# Nanobody mutations against Rhizobium HxsD

The target is the His-Xaa-Ser system protein HxsD from Rhizobium.

Target sequence: MNKTTETEIRFDHSFLIQSLVMPLAAGTYRLTVDEERIEELSFAAYRILAAHLEIPSIETPSLKRQHLQVTRAEIDAALLKDQQAARSPAGEDHPSRERSSS

Starting nanobody, numbered sequentially along the chain: EVQLVESGGGVVQPGGSLRLSCVASRIPFSGASLAWYRQTPGNQRDWLATILSDGTTGYADSVKGRFTVSRDNAKNTVYLQMNSLRPEDTALYYCRDLWTNYWGQGTLVTVSS

Here is the predicted structure of the unmutated complex.
């Protein structure tokens, strides 16, 4: 038994997904997640069968949209890297703190 | 849908310690990665720490060495251990799933003598 959900994830900086040669731009991306129910457990739980990142970001107007198959692990690693880079690119997006001023 | 409930906030003296909890009341928790943020009035929420489903962690420079994030998957809970607390750590603390925009009510931490 499968279910599909949509969610949105935000990157504040450009990021790279393993399957691409070029970084994707900062922005909010639609993520479609296909899951199957784990029947061996005594409670309802799901495992991810597939996830697809819609490209380009929602903020980018485009008539052409691609759905890139991604893993949870690569998306989560990219998100953590994005969080750790949070004060770098705009200089003004963050009210006061640069990474070097820790 | 995932519901996240923060708890463990309170009033502590400078230099004190406090452990926050974030309980996911809806399953599946497996595969989830969670982050802690905090917010003071009039300011944006600041990222503090993230723990991935595989246990990988990362921290903001402002809390590295003082805060530790951990998870107990059997209890669907993520913890934030806060040590060496300072008055500037006074804030409303939130946990959040990396794949959703859901923000709970938060738990208030006040560091004051």
């Amino acid at each position: 038994m499968n279910k599909t959900t949509e969610t949105e994830i935000r990157f504040d900086h450009s990021f790279l997904i393993q399957s691409l040669v070029m970084p994707l731009a900062a922005g909010t991306y639609r993520l479609t997640v296909d899951e199957e129910r784990i029947e061996e457990l005594s409670f309802a739980a799901y495992r991810i069968l597939a996830a697809h990142l819609e490209i380009p970001s929602i903020e980018t107007p485009s008539l052409k949209r691609q759905h890139l198959q991604v893993t949870r692990a690569e998306i989560d690693a990219a998100l953590l890297k994005d969080q750790q880079a949070a004060r770098s690119p705009a200089g003004e997006d963050h009210p006061s703190r640069e990474r070097s001023s820790s | 849908e995932v519901q996240l409930v923060e708890s463990g906030g309170g009033v502590v003296q400078p230099g004190g310690s406090l452990r926050l909890s974030c309980v996911a009341s809806r399953i599946p928790f497996s595969g989830a990665s969670l982050a802690w943020y905090r917010q003071t009035p009039g300011n944006q929420r600041d990222w503090l720490a993230t723990i991935l489903s595989d246990g990988t962690t990362g921290y903001a420079d402002s809390v590295k060495g003082r805060f530790t994030v951990s998870r107990d998957n059997a209890k669907n809970t993520v913890y934030l251990q806060m040590n060496s607390l300072r008055p500037e750590d006074t804030a409303l603390y939130y946990c959040r799933d990396l794949w959703t925009n859901y923000w709970g009510q938060g738990t208030l931490v006040t560091v004051s003598s």

All structures and binding changes described here are computational predictions, and none has been confirmed by measurement.

## Step 1: G31Q/T50R

G31Q/T50R is predicted to impair binding severely, and the starting design remains the baseline. In that design, the backbone of G31 in CDR1 hydrogen-bonds to target R72, while T50 in CDR2 rests against target L80 and hydrogen-bonds to Q83. The variant has no reliable pose. Both new side chains are larger and may crowd the interface, but their effects cannot be separated.

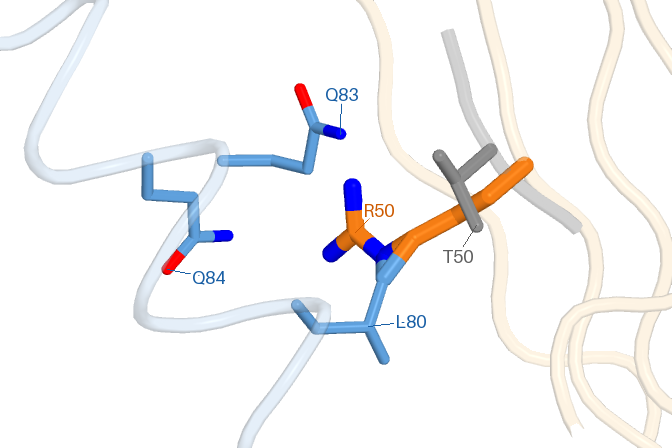
T50R near target L80, Q83 and Q84, with the old side chain in gray, the new one in orange and target residues in blue. These views use one predicted model apiece and draw its polar contacts as dashes; the text goes by what most predictions agree on, which may be fewer bonds.

## Step 2: T50Y

T50Y alone scores far below the baseline and is dropped. Again the model cannot place the nanobody with confidence. Threonine offers a methyl group for packing and a hydroxyl for hydrogen bonding, both close to the backbone. That compact shape probably suits target L80 and Q83 better than tyrosine or arginine does.

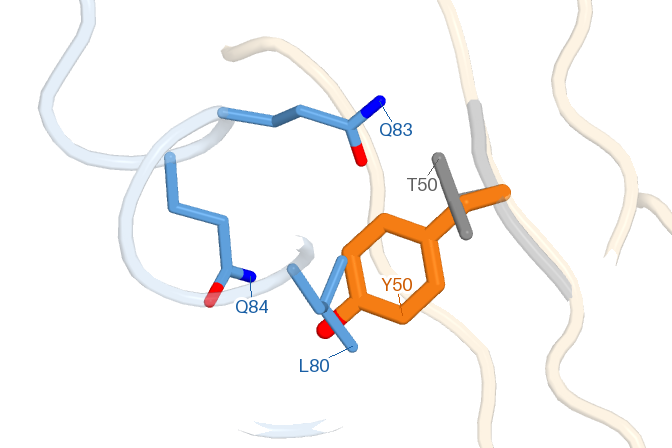
T50Y, overlaid on the earlier design's pose, with target L80, Q83 and Q84.

## Step 3: G31L/T57L

With G31L/T57L, predicted affinity decreases, so neither mutation is kept. Binder L31 retains the backbone hydrogen bond to target R72 and adds packing against R47. In CDR2, L57 only grazes target L80, as threonine did. These contacts do not explain the decline.

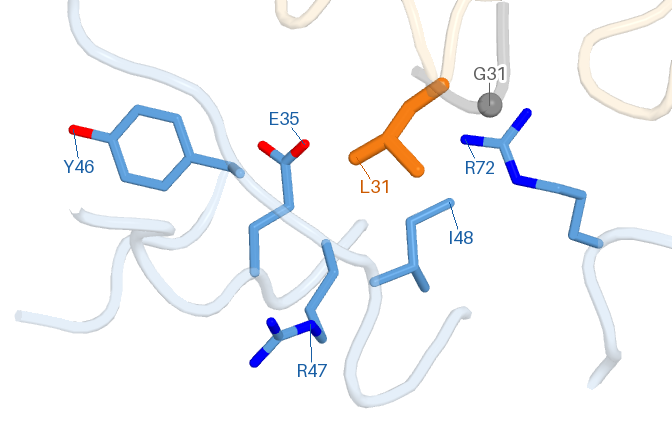
G31L with target E35, Y46, R47, I48 and R72.

## Step 4: A32P

The predicted effect of A32P is positive, and this variant becomes the baseline. The CDR1 alanine brushes target R72, whereas the proline has no stable target contact. The pose shifts, however: binder P28 gains a backbone hydrogen bond to target K3, and both P28 and F29 pack against target T5. Proline restricts backbone rotation, so the benefit plausibly comes from shaping the loop.

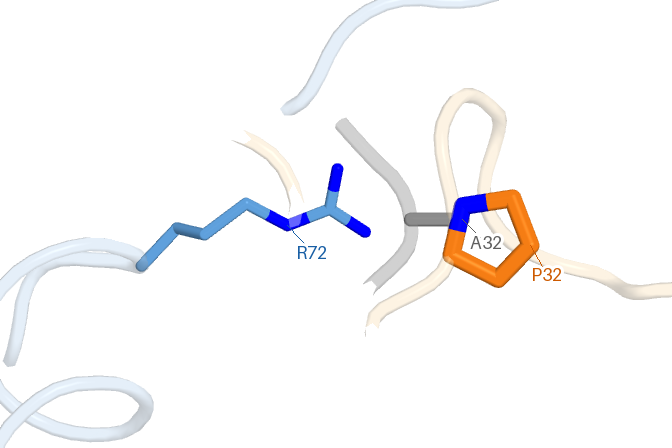
A32P beside target R72.

## Step 5: D54S/N101P

D54S/N101P is predicted to improve binding, and both mutations join A32P in the baseline. Position 54 in CDR2 makes no lasting target contact before or after. In CDR3, N101 lightly touches target E8 and R10, and P101 lightly touches T7 and E8.

The larger changes are in CDR1. The new contacts of binder P28 and F29 with target K3 and T5 disappear. Instead, binder R26 forms a salt bridge with target E35 and packs against Y46, though it also approaches the like-charged K3. The gain seems indirect, and this step cannot apportion it between the mutations.

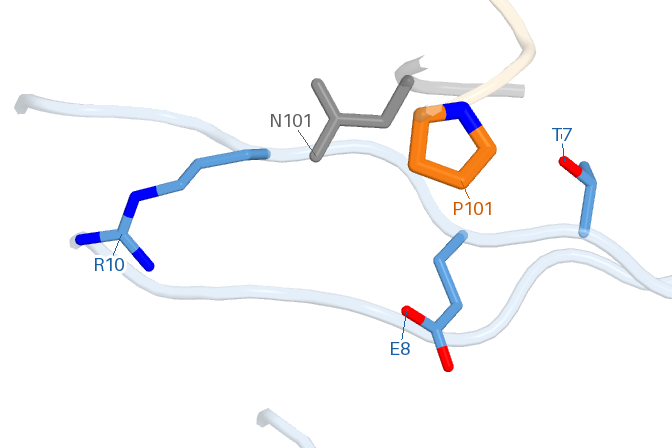
N101P with target T7, E8 and R10.

## Step 6: S53A

S53A leaves predicted affinity essentially unchanged and is not adopted. Either residue at this CDR2 position only skims target R72 and D76, suggesting that the serine hydroxyl contributes little. Binder S30 and the G31 backbone gain hydrogen bonds to target R72, without a net predicted benefit.

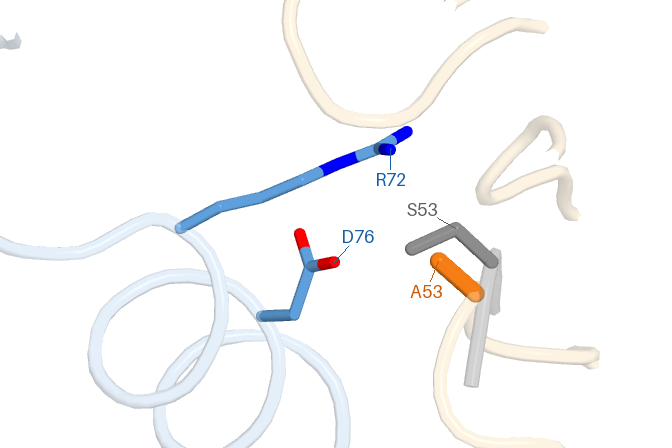
S53A near target R72 and D76.

## Step 7: T56N/G58S

By the model, T56N/G58S is much less likely to bind, and the baseline stands. In CDR2, N56 loses threonine's faint contact with target L80. S58 packs against L80, where glycine only brushed L80 and Q84. Such small changes do not account for so large a drop. Glycine may supply needed space or backbone freedom, but neither mutation is tested alone.

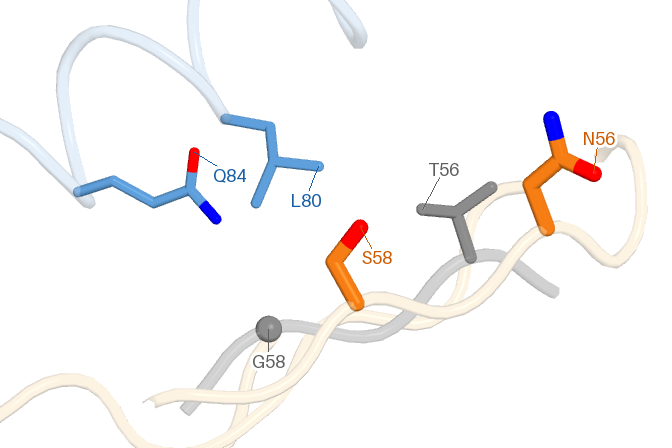
G58S and T56N with target L80 and Q84.

## Step 8: P101N

The reversion P101N scores below the baseline, so the proline stays. Asparagine grazes only target E8, where proline grazed T7 as well. Binder R26 loses its contacts with target K3, E35 and Y46, while binder F29 gains packing on T5 and V33, and the S30 backbone bonds to R72.

Because S54 is still present, this comparison isolates a predicted benefit from P101. The proline may constrain CDR3 in a way that also affects how CDR1 settles.

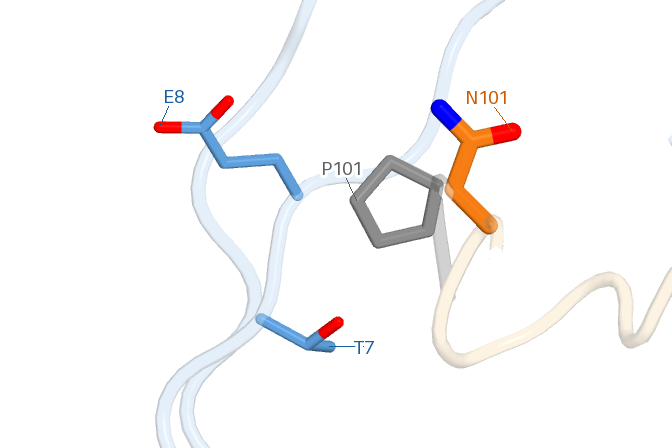
P101N beside target T7 and E8.

## Step 9: R26I/P32D

For R26I/P32D, the predicted effect is negative, and the pair is set aside. Binder I26 makes no stable target contact, giving up arginine's salt bridge with E35 and packing on Y46. D32 forms a salt bridge with target R72, which P32 only brushes in the baseline, and binder D97 gains one too.

Meanwhile, binder I27 loses its backbone hydrogen bonds with target A44 and Y46, and binder F29 leaves target I38. The new charge pairs apparently cannot make up for the disturbed CDR1, for which either mutation could be responsible.

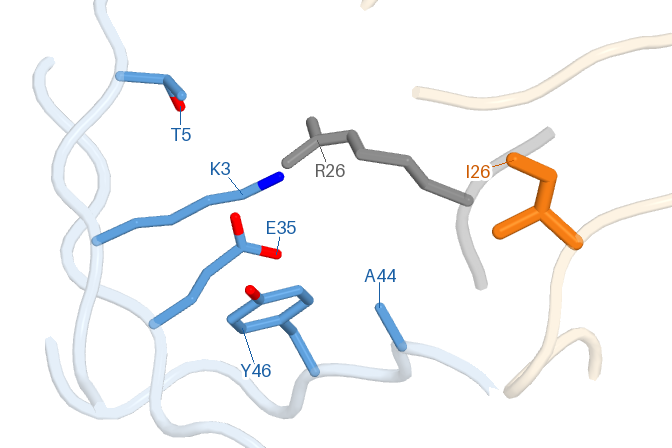
R26I with target K3, T5, E35, A44 and Y46.

## Step 10: L52F

Predicted affinity decreases sharply with L52F, which is discarded. L52 in CDR2 lies against D76 and L80 on a target helix, and the phenylalanine variant yields no dependable pose. Both residues are hydrophobic, so shape is the likely issue: a broad, rigid ring may not fit where leucine does.

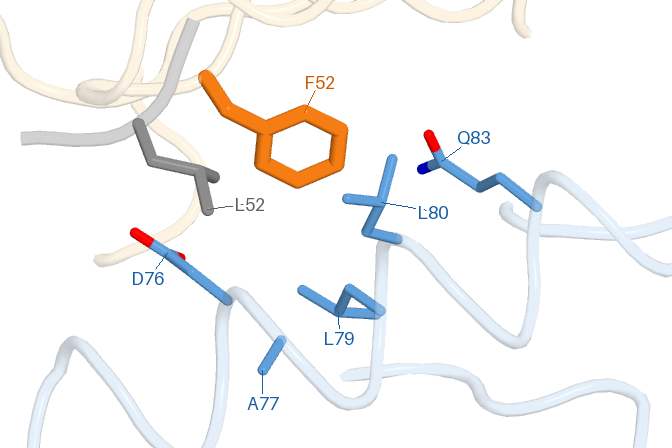
L52F with target D76, A77, L79, L80 and Q83.

## Step 11: L98T

L98T has a strongly negative predicted effect and is not carried forward. L98 in CDR3 packs against target L79, while the shorter threonine makes only glancing contact with I9, D76 and L79. Binder D97 gains a salt bridge with target R72, but this seems a poor substitute for the hydrophobic contact between the leucines.

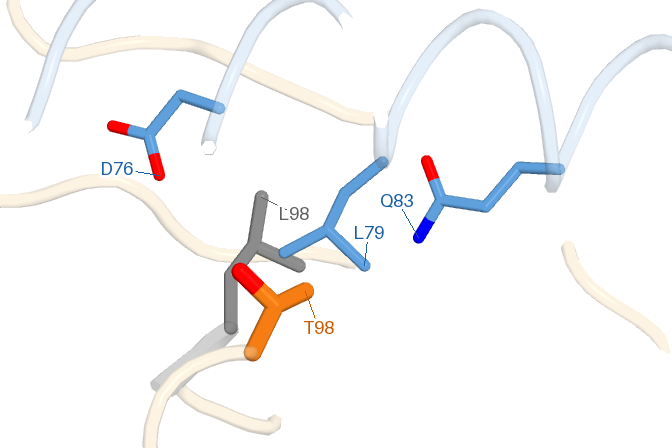
L98T near target D76, L79 and Q83.

## Step 12: L98N/P101K

L98N/P101K falls far below the baseline, which is retained. Binder N98 still packs against target L79, though with a polar amide, and K101 just touches target T7. The pose shifts, and binder R26 loses target E35 and Y46, as it did with P101N. New contacts, including binder L52 on target A77, do not rescue the design. Both mutations may contribute, since each replaces a residue already favored in a single-mutation comparison.

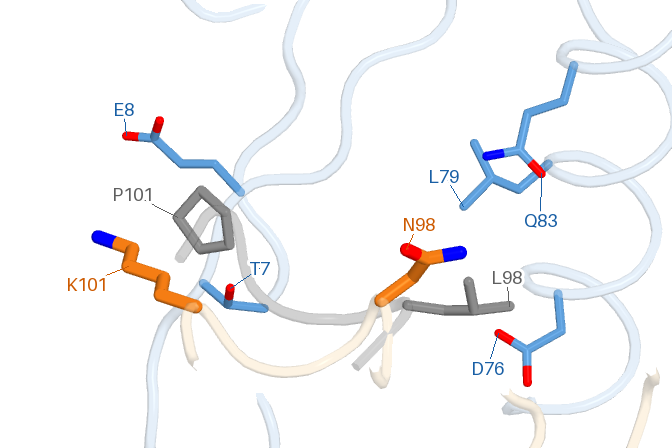
L98N and P101K with target T7, E8, D76, L79 and Q83.

## Step 13: P28D/L98E

The model rates P28D/L98E as less likely to bind, and it is not kept. Binder P28 packs against target R72 in the baseline, whereas D28 only brushes Y46. E98 keeps the packing on target L79 and adds a hydrogen bond to Q83, but neighboring binder W99 loses its backbone hydrogen bond to target T7.

The decline is milder than with threonine or asparagine at 98, perhaps because glutamate's longer chain preserves some nonpolar contact while reaching a polar partner. The accompanying mutations make that comparison uncertain.

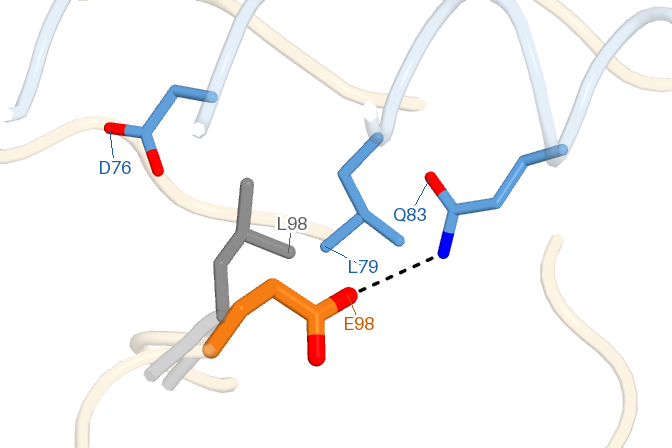
L98E with target D76, L79 and Q83.

## Step 14: I27Y

I27Y scores about level with the baseline, and isoleucine is retained. I27 in CDR1 pairs backbone to backbone with target A44 and Y46, and Y27 keeps the bond to A44. A position that works through its main chain can plausibly tolerate a different side chain.

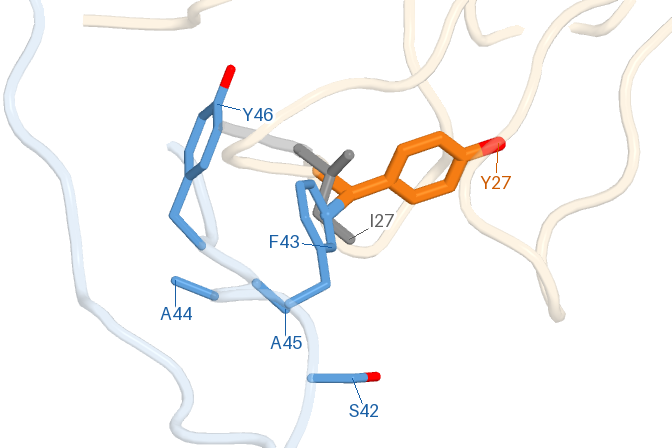
I27Y alongside target S42, F43, A44, A45 and Y46.

## Step 15: S33H/P101R

S33H/P101R is predicted to impair binding greatly, leaving the baseline in place. Binder S33 in CDR1 hydrogen-bonds to target D76, and P101 sits lightly against target T7 and E8. The variant cannot be placed reliably. Histidine may be too bulky beside D76, and arginine removes the favored proline, so the cause may be shared.

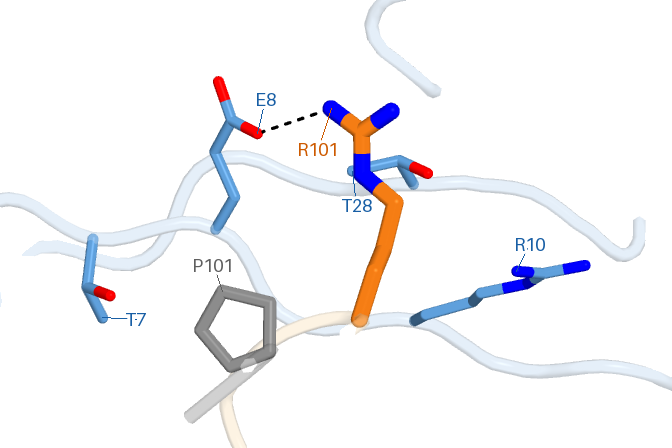
P101R with target T7, E8, R10 and T28.

## Step 16: G31L/S33N

With G31L/S33N, predicted affinity decreases steeply, and both mutations are dropped. Binder N33 preserves the hydrogen bond to target D76, and L31 makes a backbone hydrogen bond to R72, which G31 only grazes in the baseline. Yet the pose shifts: binder R26 loses target E35 and Y46, and binder F29 gains packing on target T5, T7 and V33. Larger side chains may displace CDR1 even when local bonds survive, although neither position is tested alone.

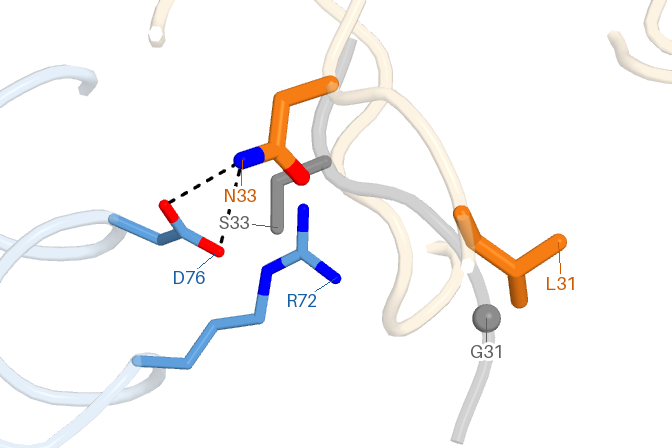
S33N and G31L near target R72 and D76.

## Step 17: W99F

W99F scores far below the baseline and is not adopted. W99 in CDR3 nestles among target L31, V33, I48, A51, R72 and I75, hydrogen-bonds to D76, and bonds through its backbone to T7. Phenylalanine keeps the packing on L31, V33, R72 and I75 but loses I48, A51 and the hydrogen bonds.

The pose also shifts, separating binder R26 from target E35 and binder I27 from A44 and Y46. The pocket appears to need both tryptophan's larger ring system and its hydrogen-bonding NH.

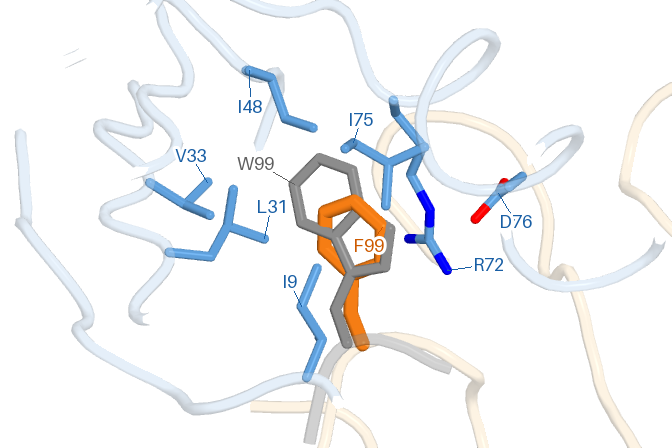
W99F among target I9, L31, V33, I48, R72, I75 and D76.

## The final design: A32P/D54S/N101P

The best design is the baseline established in step 5. It scores far above the starting nanobody, and its interface is predicted with confidence.

Final sequence: EVQLVESGGGVVQPGGSLRLSCVASRIPFSGPSLAWYRQTPGNQRDWLATILSSGTTGYADSVKGRFTVSRDNAKNTVYLQMNSLRPEDTALYYCRDLWTPYWGQGTLVTVSS

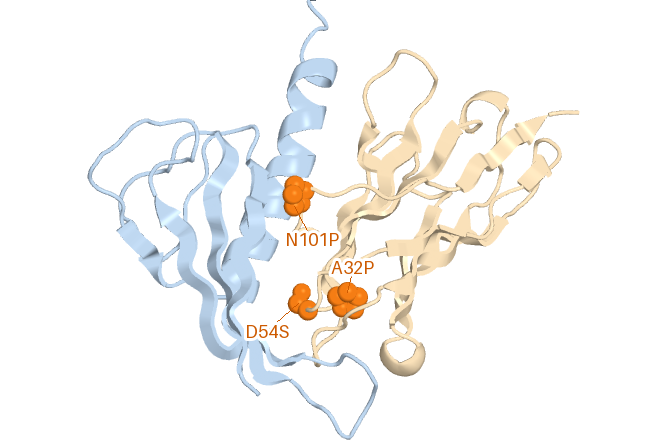
The final complex, with the target in pale blue, the nanobody in pale orange and the side chains that differ from the start as orange spheres.

## What the predictions favor against HxsD

The predictions favor tryptophan at binder position 99, filling the largely hydrophobic pocket between the target's strands and helix and bonding to target D76. Beside it, leucine at 98 suits target L79 better than the polar alternatives tried.

Along that helix, the model prefers compact binder residues: S33 for target D76, T50 for L80 and Q83, and the aliphatic L52 for D76 and L80. Framework residues Y37 and W47 hydrogen-bond to target Q83, and W47 and A60 pack against R87, though these positions are untested.

In CDR1, the favored arrangement has R26 paired with target E35, P28 against R72, F29 against I38 and L41, and backbone bonds to A44 and Y46. Prolines at binder positions 32 and 101 improve predicted binding with little direct contact, probably by shaping the loops. S54 is carried along without separate evidence of benefit, and positions 27 and 53 each tolerate the substitution tried.

The predictions argue against aromatic bulk at binder positions 50 and 52, a smaller ring at 99, and loss of the proline at 101. Enlarging G31, S33 or G58 also looks risky, although that evidence comes only from paired mutations. An added salt bridge or hydrogen bond does not by itself raise predicted affinity here, so the existing packing and loop geometry deserve priority.